Student: The target is the KARI N-terminal Rossmann domain-containing protein from Methanomicrobium.

Target sequence: MINRDVLSDYFAQNCGGRIAGVIGYGAEGAVCAECLRGAGINAVVGVRPGPSWERASTAGFEVYFISDAVAMSDIVLITHPPAIFEAIFPRFVRPFLRAGQELWFLDSNCLLLLHPDCPRRDEFALPEGVKIRIVGTDDFC

Starting minibinder: FSEKLEALMIELMEDVEDPYGDGLTPKEFVAAFAEFVLERGPKENIPELLSALESYFKNFLEKFKKQGRSEFAIREAEELLEAAREAKRKYG

Structure prediction before any mutation:
Amino acid sequence: MINRDVLSDYFAQNCGGRIAGVIGYGAEGAVCAECLRGAGINAVVGVRPGPSWERASTAGFEVYFISDAVAMSDIVLITHPPAIFEAIFPRFVRPFLRAGQELWFLDSNCLLLLHPDCPRRDEFALPEGVKIRIVGTDDFC
Amino acid sequence: FSEKLEALMIELMEDVEDPYGDGLTPKEFVAAFAEFVLERGPKENIPELLSALESYFKNFLEKFKKQGRSEFAIREAEELLEAAREAKRKYG
Repeated sequence: MINRDVLSDYFAQNCGGRIAGVIGYGAEGAVCAECLRGAGINAVVGVRPGPSWERASTAGFEVYFISDAVAMSDIVLITHPPAIFEAIFPRFVRPFLRAGQELWFLDSNCLLLLHPDCPRRDEFALPEGVKIRIVGTDDFC
Repeated sequence: FSEKLEALMIELMEDVEDPYGDGLTPKEFVAAFAEFVLERGPKENIPELLSALESYFKNFLEKFKKQGRSEFAIREAEELLEAAREAKRKYG
């Protein structure tokens, strides 16, 4: 996702009145967090203690450990590539998801891990009532 | 704490930020930082830098406890601190 104005407009149209948890604060996570804030959306950042935490905090975001950010958010925005998503989801994300949340992805290849035929499907099965969206689309998956 | 640790943490963030930062175990993350410090840090200050890393994670653990953060967050902070202590024993 490259164009910041388009992304900010997308977030303004789809996230209003809710808390967005930006999971990950790499280059793409930082752009997402900035665009959410620019759109007037209440955004928090979920990362581990360390360099990403310090960068996000210095940029002025409220920063929490990943599982805390997931639990407090209405929209859980995964900004990691598939390999990192695979590592963090069973430990830090799935156990804290609840009905009514939306799980959003920047990288649609993460959805391959959610497929019913995936060998690790039990670790990646979503709780009932959690909807999936790919950033930039108008419909849930 | 030192200005050198801060500068090296900024460089680390640029070098390892994208692929595996949050996906690493505490031991893997601290090992990546220790290897980065050994590779690019001032050799005469490596023990001081490892002690600063230990202090950094000790402060996070204390902050999480004072703030009443989740037990899961506190365990992660404890594992990071222990990993930093192991690195200090190994390379200090």

All structures and binding effects here are computed predictions, not laboratory measurements.

Binder Phe72 rests against target Phe65, Ser67, Phe92 and Phe96, and binder Leu80 against target Pro49. Would p.Phe72Leu/p.Leu80Val bind less well than the starting baseline?

Tutor: Yes, far less well in the prediction, with no reliable placement. Both smaller side chains may leave hydrophobic surface uncovered, though their effects can't be separated.

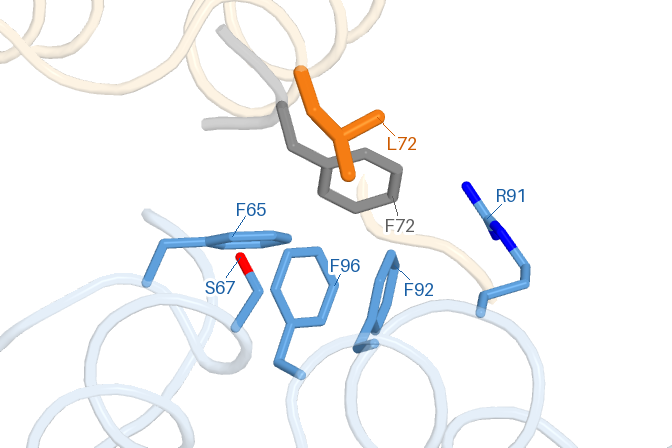
The p.Phe72Leu change on the earlier pose, old side chain gray and new orange, with target residues including Phe65, Phe92 and Phe96 in blue. Here and below, any dashes link polar atoms that lie close in one sampled model; the text follows the consensus of the predictions, so the two can differ.

Student: Binder Tyr56 touches target Gly50 and Glu54, hydrogen-bonding to Glu54 and the Gly50 backbone. Does p.Tyr56His lose affinity?

Tutor: Yes, predicted affinity falls sharply, and no dependable complex emerges. Histidine is probably too short to reproduce tyrosine's bonds.

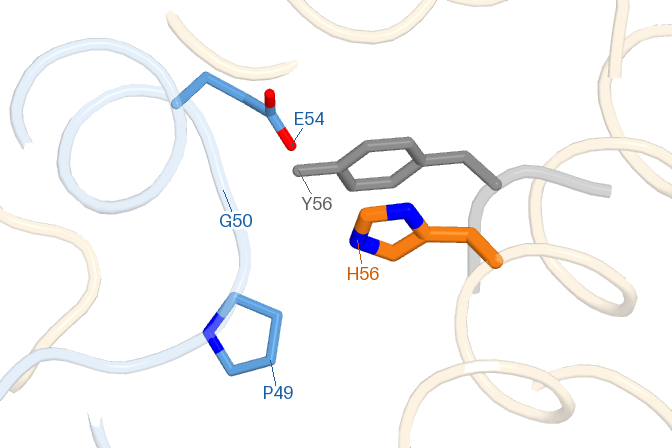
The p.Tyr56His change beside target Pro49, Gly50 and Glu54.

Student: Binder loop residue Asp22 contacts target Val47, Ile66 and His80, hydrogen-bonding to His80 and the Arg48 backbone. Binder Phe29 grazes target Arg48 and Pro49. How would p.Asp22Glu/p.Phe29Val fare?

Tutor: Likely far better, and it becomes the baseline. Glu22 lies against target Val47, Arg48 and Ile66, keeping the His80 bond but not the backbone bond, while Val29 grazes Arg48. Binder Phe60 and Glu76 gain contact with target Gly50 and Pro49, respectively. A longer acid or less bulk at position 29 may improve the seating; neither is isolated.

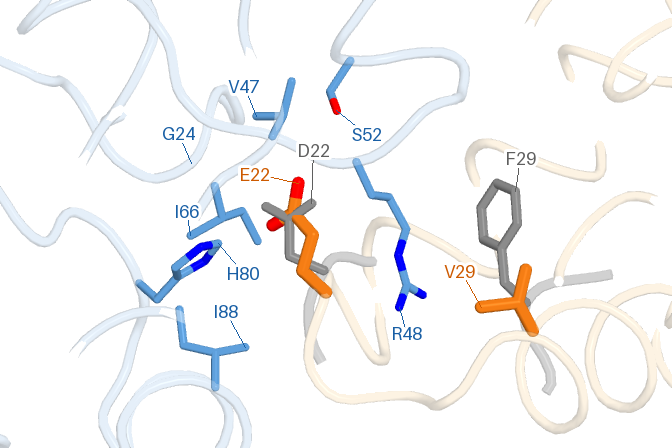
The p.Asp22Glu/p.Phe29Val changes with target Val47, Arg48, Ile66 and His80.

Student: Binder Phe1 has no lasting target contact. Would p.Phe1Pro bind less well than the baseline?

Tutor: No, it is predicted to bind better, and is kept. Pro1 also stays off the interface, while binder Glu22 gains a hydrogen bond to the target's Arg48 backbone. The contacts don't explain how proline helps.

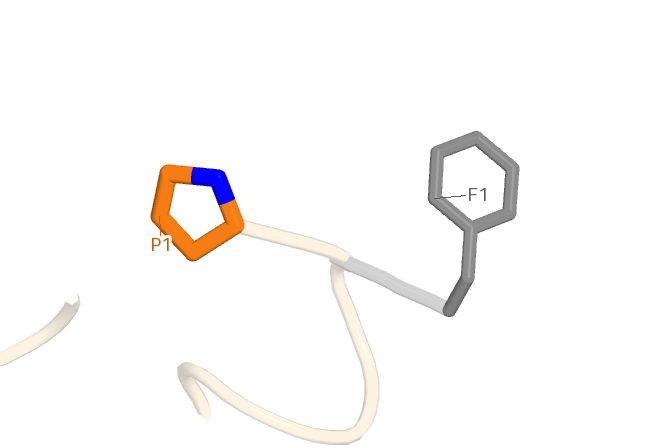
The p.Phe1Pro change, with the old binder laid onto the new pose.

Student: Binder Phe72 now sits against target Phe65 and Phe96. Does p.Phe72Met lose affinity?

Tutor: Yes, a large loss is predicted. Met72 only brushes target Asp68. Binder Phe64 and Leu80 pick up target Phe65, but binder Glu22 loses its Val47 contact and Arg48 backbone bond. A flexible chain apparently can't replace a flat ring in this aromatic patch.

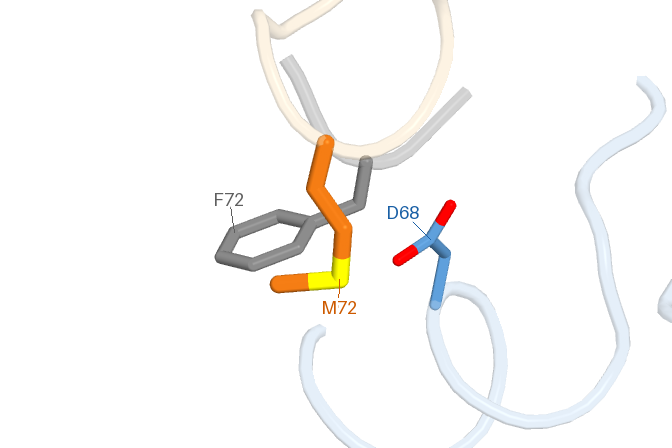
The p.Phe72Met change near target Asp68, with the old binder laid onto the new pose.

Student: Binder Leu24's backbone hydrogen-bonds to target Arg48. Binder Glu76 forms a salt bridge with that arginine and touches target Pro49 and Phe65. How would p.Leu24Ile/p.Glu76Arg fare?

Tutor: Likely far worse than the baseline, with no trustworthy binding arrangement. Charge repulsion from Arg48 is plausible, though this design alone can't assign blame.

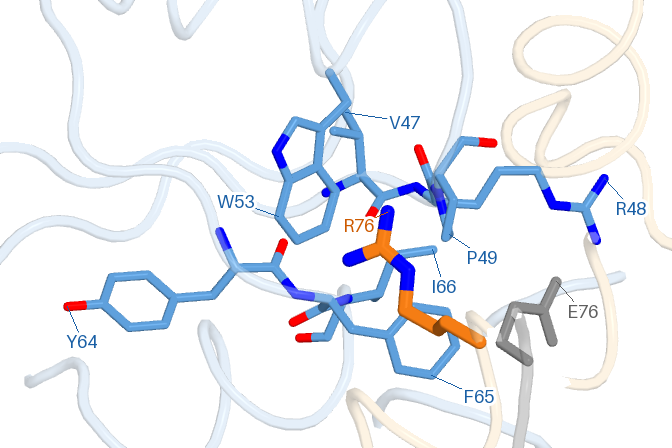
The p.Glu76Arg change on the earlier pose, beside target Arg48, Pro49 and Phe65.

Student: Binder Pro19, in the first helix, skims target Ile84. Would p.Pro19Ile bind less well?

Tutor: No, modelled binding improves, making this the baseline. Ile19 still only skims Ile84. Binder Ile10 loses target Pro51, and binder Gly21 and Glu22 lose hydrogen bonds to target Arg48. Contacts don't explain the gain; perhaps removing proline relaxes the helix.

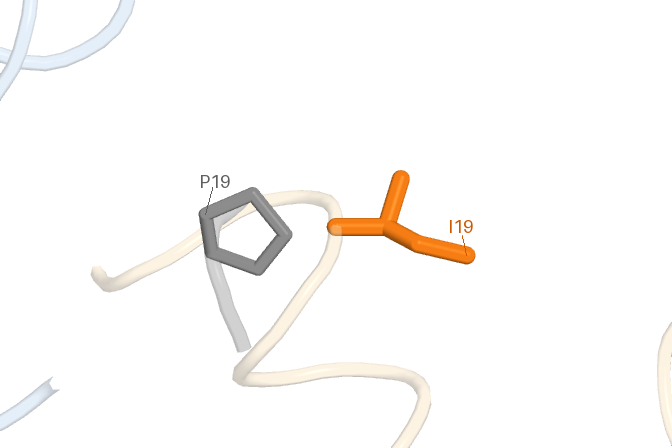
The binder's p.Pro19Ile change in close-up.

Student: In that helix, Glu17 touches target Pro51 and Ser52, hydrogen-bonding to the serine's side chain and backbone. Does p.Glu17Asn lose affinity?

Tutor: Yes, computed affinity drops. Asn17 retains only the side-chain bond, perhaps for lack of reach. Binder Tyr56 also loses its bond to target Gly50, although binder Glu22 regains its Arg48 backbone bond.

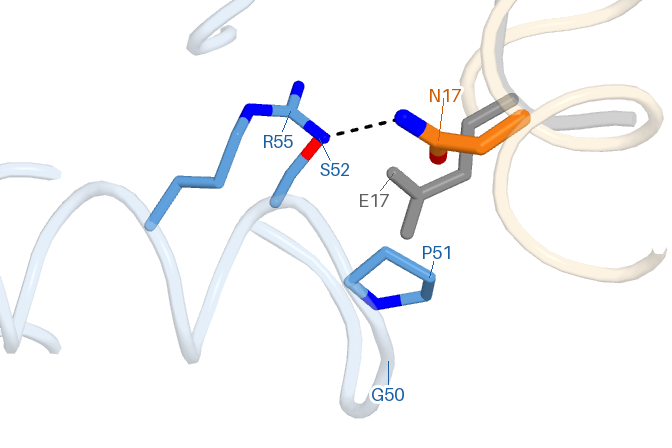
The p.Glu17Asn change beside target Pro51, Ser52 and Arg55.

Student: With binder Glu17 bonding to target Ser52, and binder Glu76 pairing with target Arg48, how would p.Glu17Ser/p.Glu76Gln fare?

Tutor: Likely far worse, and the binder's position becomes uncertain. Serine is short and glutamine can't form a salt bridge; either could contribute.

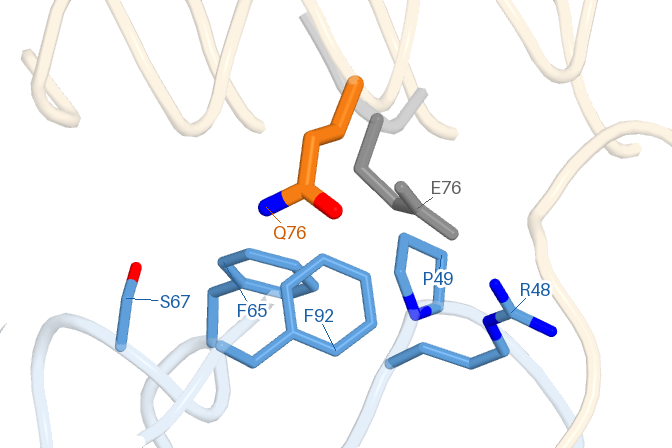
The p.Glu76Gln change on the earlier pose, near target Arg48, Pro49 and Phe65.

Student: Would p.Glu17Ile, at that same contact with target Pro51 and Ser52, bind less well?

Tutor: Yes, weaker binding is predicted. Ile17 touches Pro51, but its side chain can't hydrogen-bond to Ser52, which probably accounts for the loss.

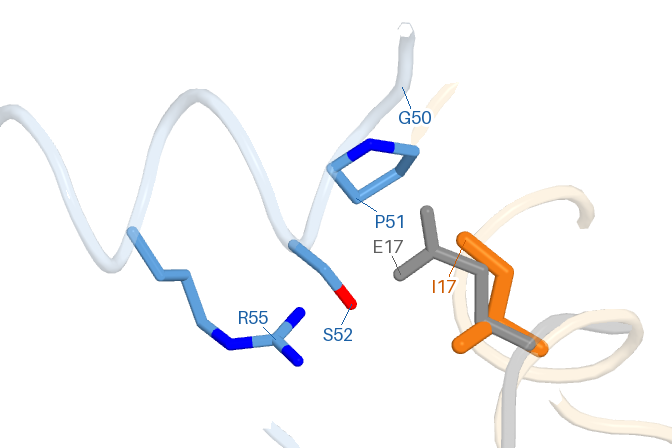
The p.Glu17Ile change beside target Pro51 and Ser52.

Student: Does p.Glu17Leu, replacing the same Ser52 partner, lose affinity?

Tutor: Yes, modelled affinity is lost. Leu17 keeps only target Pro51, and extra contacts from binder Glu22 to target Arg48 and His80 don't compensate. Hydrophobic contact alone again seems insufficient.

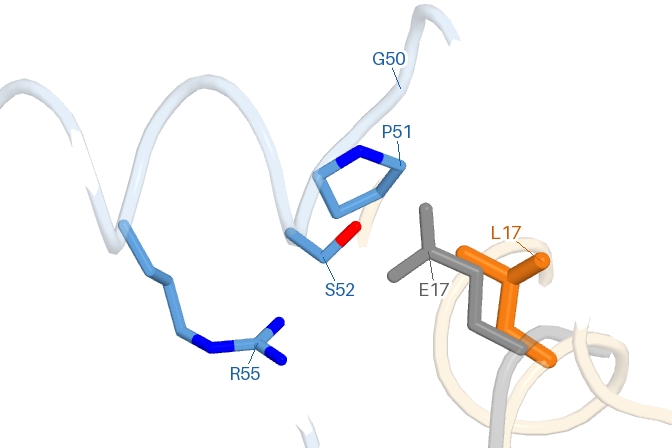
The p.Glu17Leu change beside target Pro51 and Ser52.

Student: Binder Leu24 bonds through its backbone to target Arg48, and binder Ala73 lightly touches target Phe65 and Asp68. How would p.Leu24Arg/p.Ala73Val fare?

Tutor: Likely far worse. Arg24 keeps the backbone bond, and Val73 presses against Phe65. Binder Arg69 trades target Trp53 for Tyr64 and an Asp68 salt bridge, while binder Tyr56 and Phe60 lose target Pro51 and Gly50, respectively. Positive charge near Arg48 or added bulk at 73 may disturb the fit.

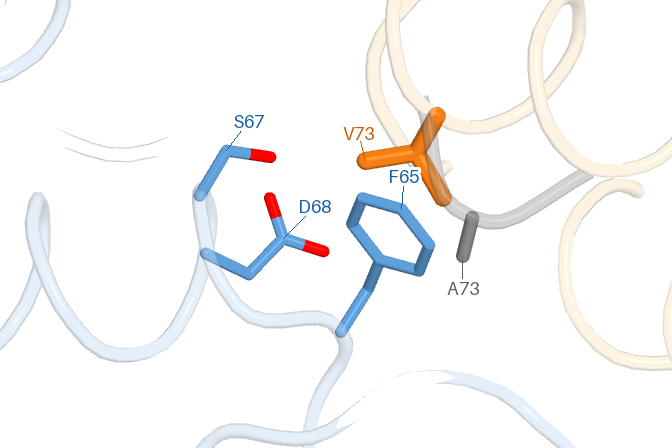
The p.Ala73Val change with target Phe65, Ser67 and Asp68.

Student: Binder Glu17 meets target Pro51 and Ser52, and binder Glu22 meets target Val47, Arg48, Ile66 and His80. Would p.Glu17Leu/p.Glu22Ala bind less well?

Tutor: Yes, far less well by prediction. Leu17 shifts to Arg48, Ala22 makes only glancing contacts without the His80 bond, and binder Glu14 loses its salt bridge to target Arg55. Since p.Glu17Leu alone costs less, removing Glu22 probably adds to the damage.

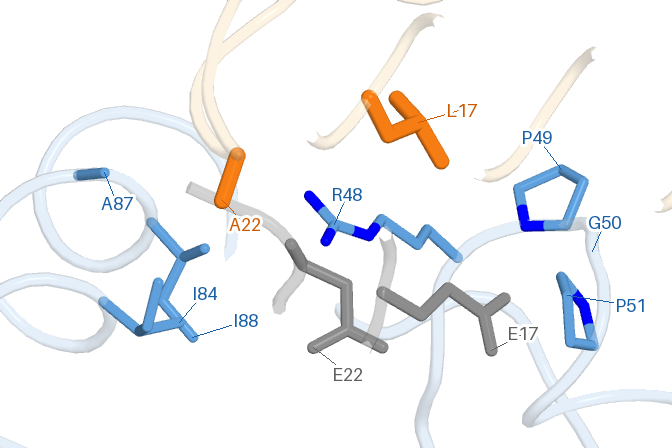
The p.Glu17Leu/p.Glu22Ala changes with target Arg48, Pro51, Ile84 and Ile88.

Student: Does p.Leu24Ile alone, at the backbone bond to target Arg48, lose affinity?

Tutor: No, predicted affinity is roughly preserved, though the baseline keeps leucine. The bond survives, presumably because it doesn't use the side chain. This points to p.Glu76Arg as the problem in the earlier pair, albeit on a different baseline.

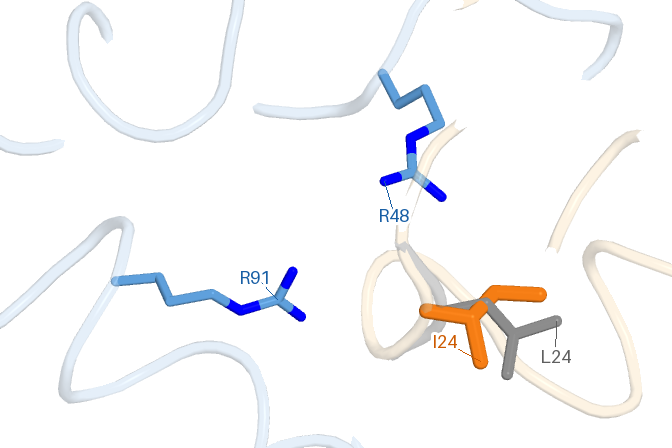
The p.Leu24Ile change with target Arg48 and Arg91.

Student: Binder Met13 leans on target Pro51. How would p.Met13Leu fare?

Tutor: Likely on par with the baseline, which stays. Leu13 also covers Pro51, suggesting either hydrophobic side chain serves.

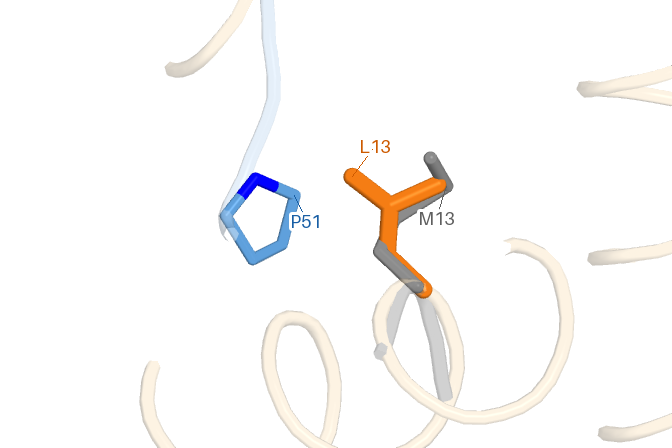
The p.Met13Leu change beside target Pro51.

Student: Binder loop residue Ser70 hydrogen-bonds to target Asp68. Would p.Ser70Ala bind less well?

Tutor: No, it is expected to bind about as well, and serine stays. Ala70 merely brushes Asp68, so the bond seems dispensable, perhaps because water can replace it.

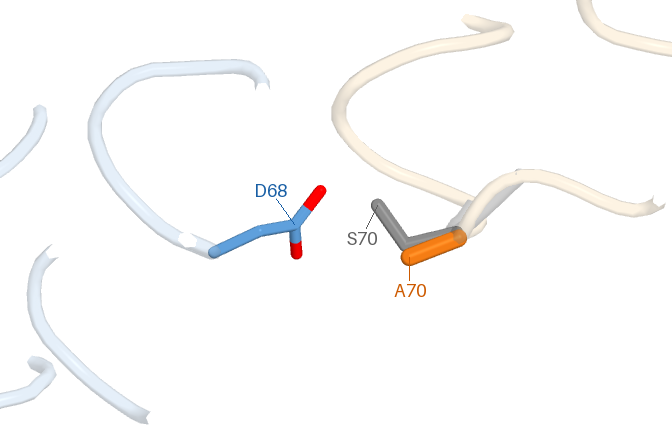
The p.Ser70Ala change beside target Asp68.

Student: Which design is best overall?

Tutor: The one carrying p.Phe1Pro/p.Pro19Ile/p.Asp22Glu/p.Phe29Val. It is predicted to bind far better than the start, with a confidently modelled interface.

Its sequence: PSEKLEALMIELMEDVEDIYGEGLTPKEVVAAFAEFVLERGPKENIPELLSALESYFKNFLEKFKKQGRSEFAIREAEELLEAAREAKRKYG

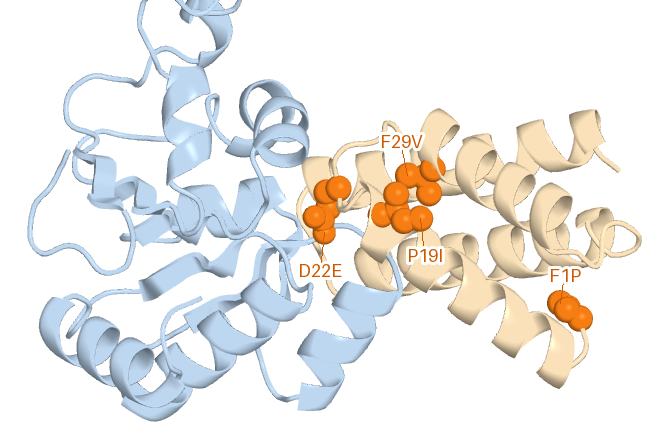
The whole final complex, target pale blue and binder pale orange, with changed side chains as orange spheres.

Student: What does this target want from a binder?

Tutor: The predictions favor aromatic binder side chains: Phe72 against target Phe65 and Phe96, and Tyr56 bonding to target Gly50 and Glu54. Binder Phe60 and Phe64 cover target Pro49 and Trp53, though neither is varied.

They also favor glutamates at binder positions 17, 22 and 76, reaching target Ser52, His80 and Arg48, respectively; the evidence for 22 and 76 comes from paired changes. Binder Pro1 and Ile19 help for unclear reasons, while leucine at 13, isoleucine at 24 and alanine at 70 are each tolerated. The predictions argue against removing the ring at 72, shortening Tyr56, putting short or hydrophobic residues at 17, trimming 22 to alanine, and neutralizing or reversing the charge facing target Arg48.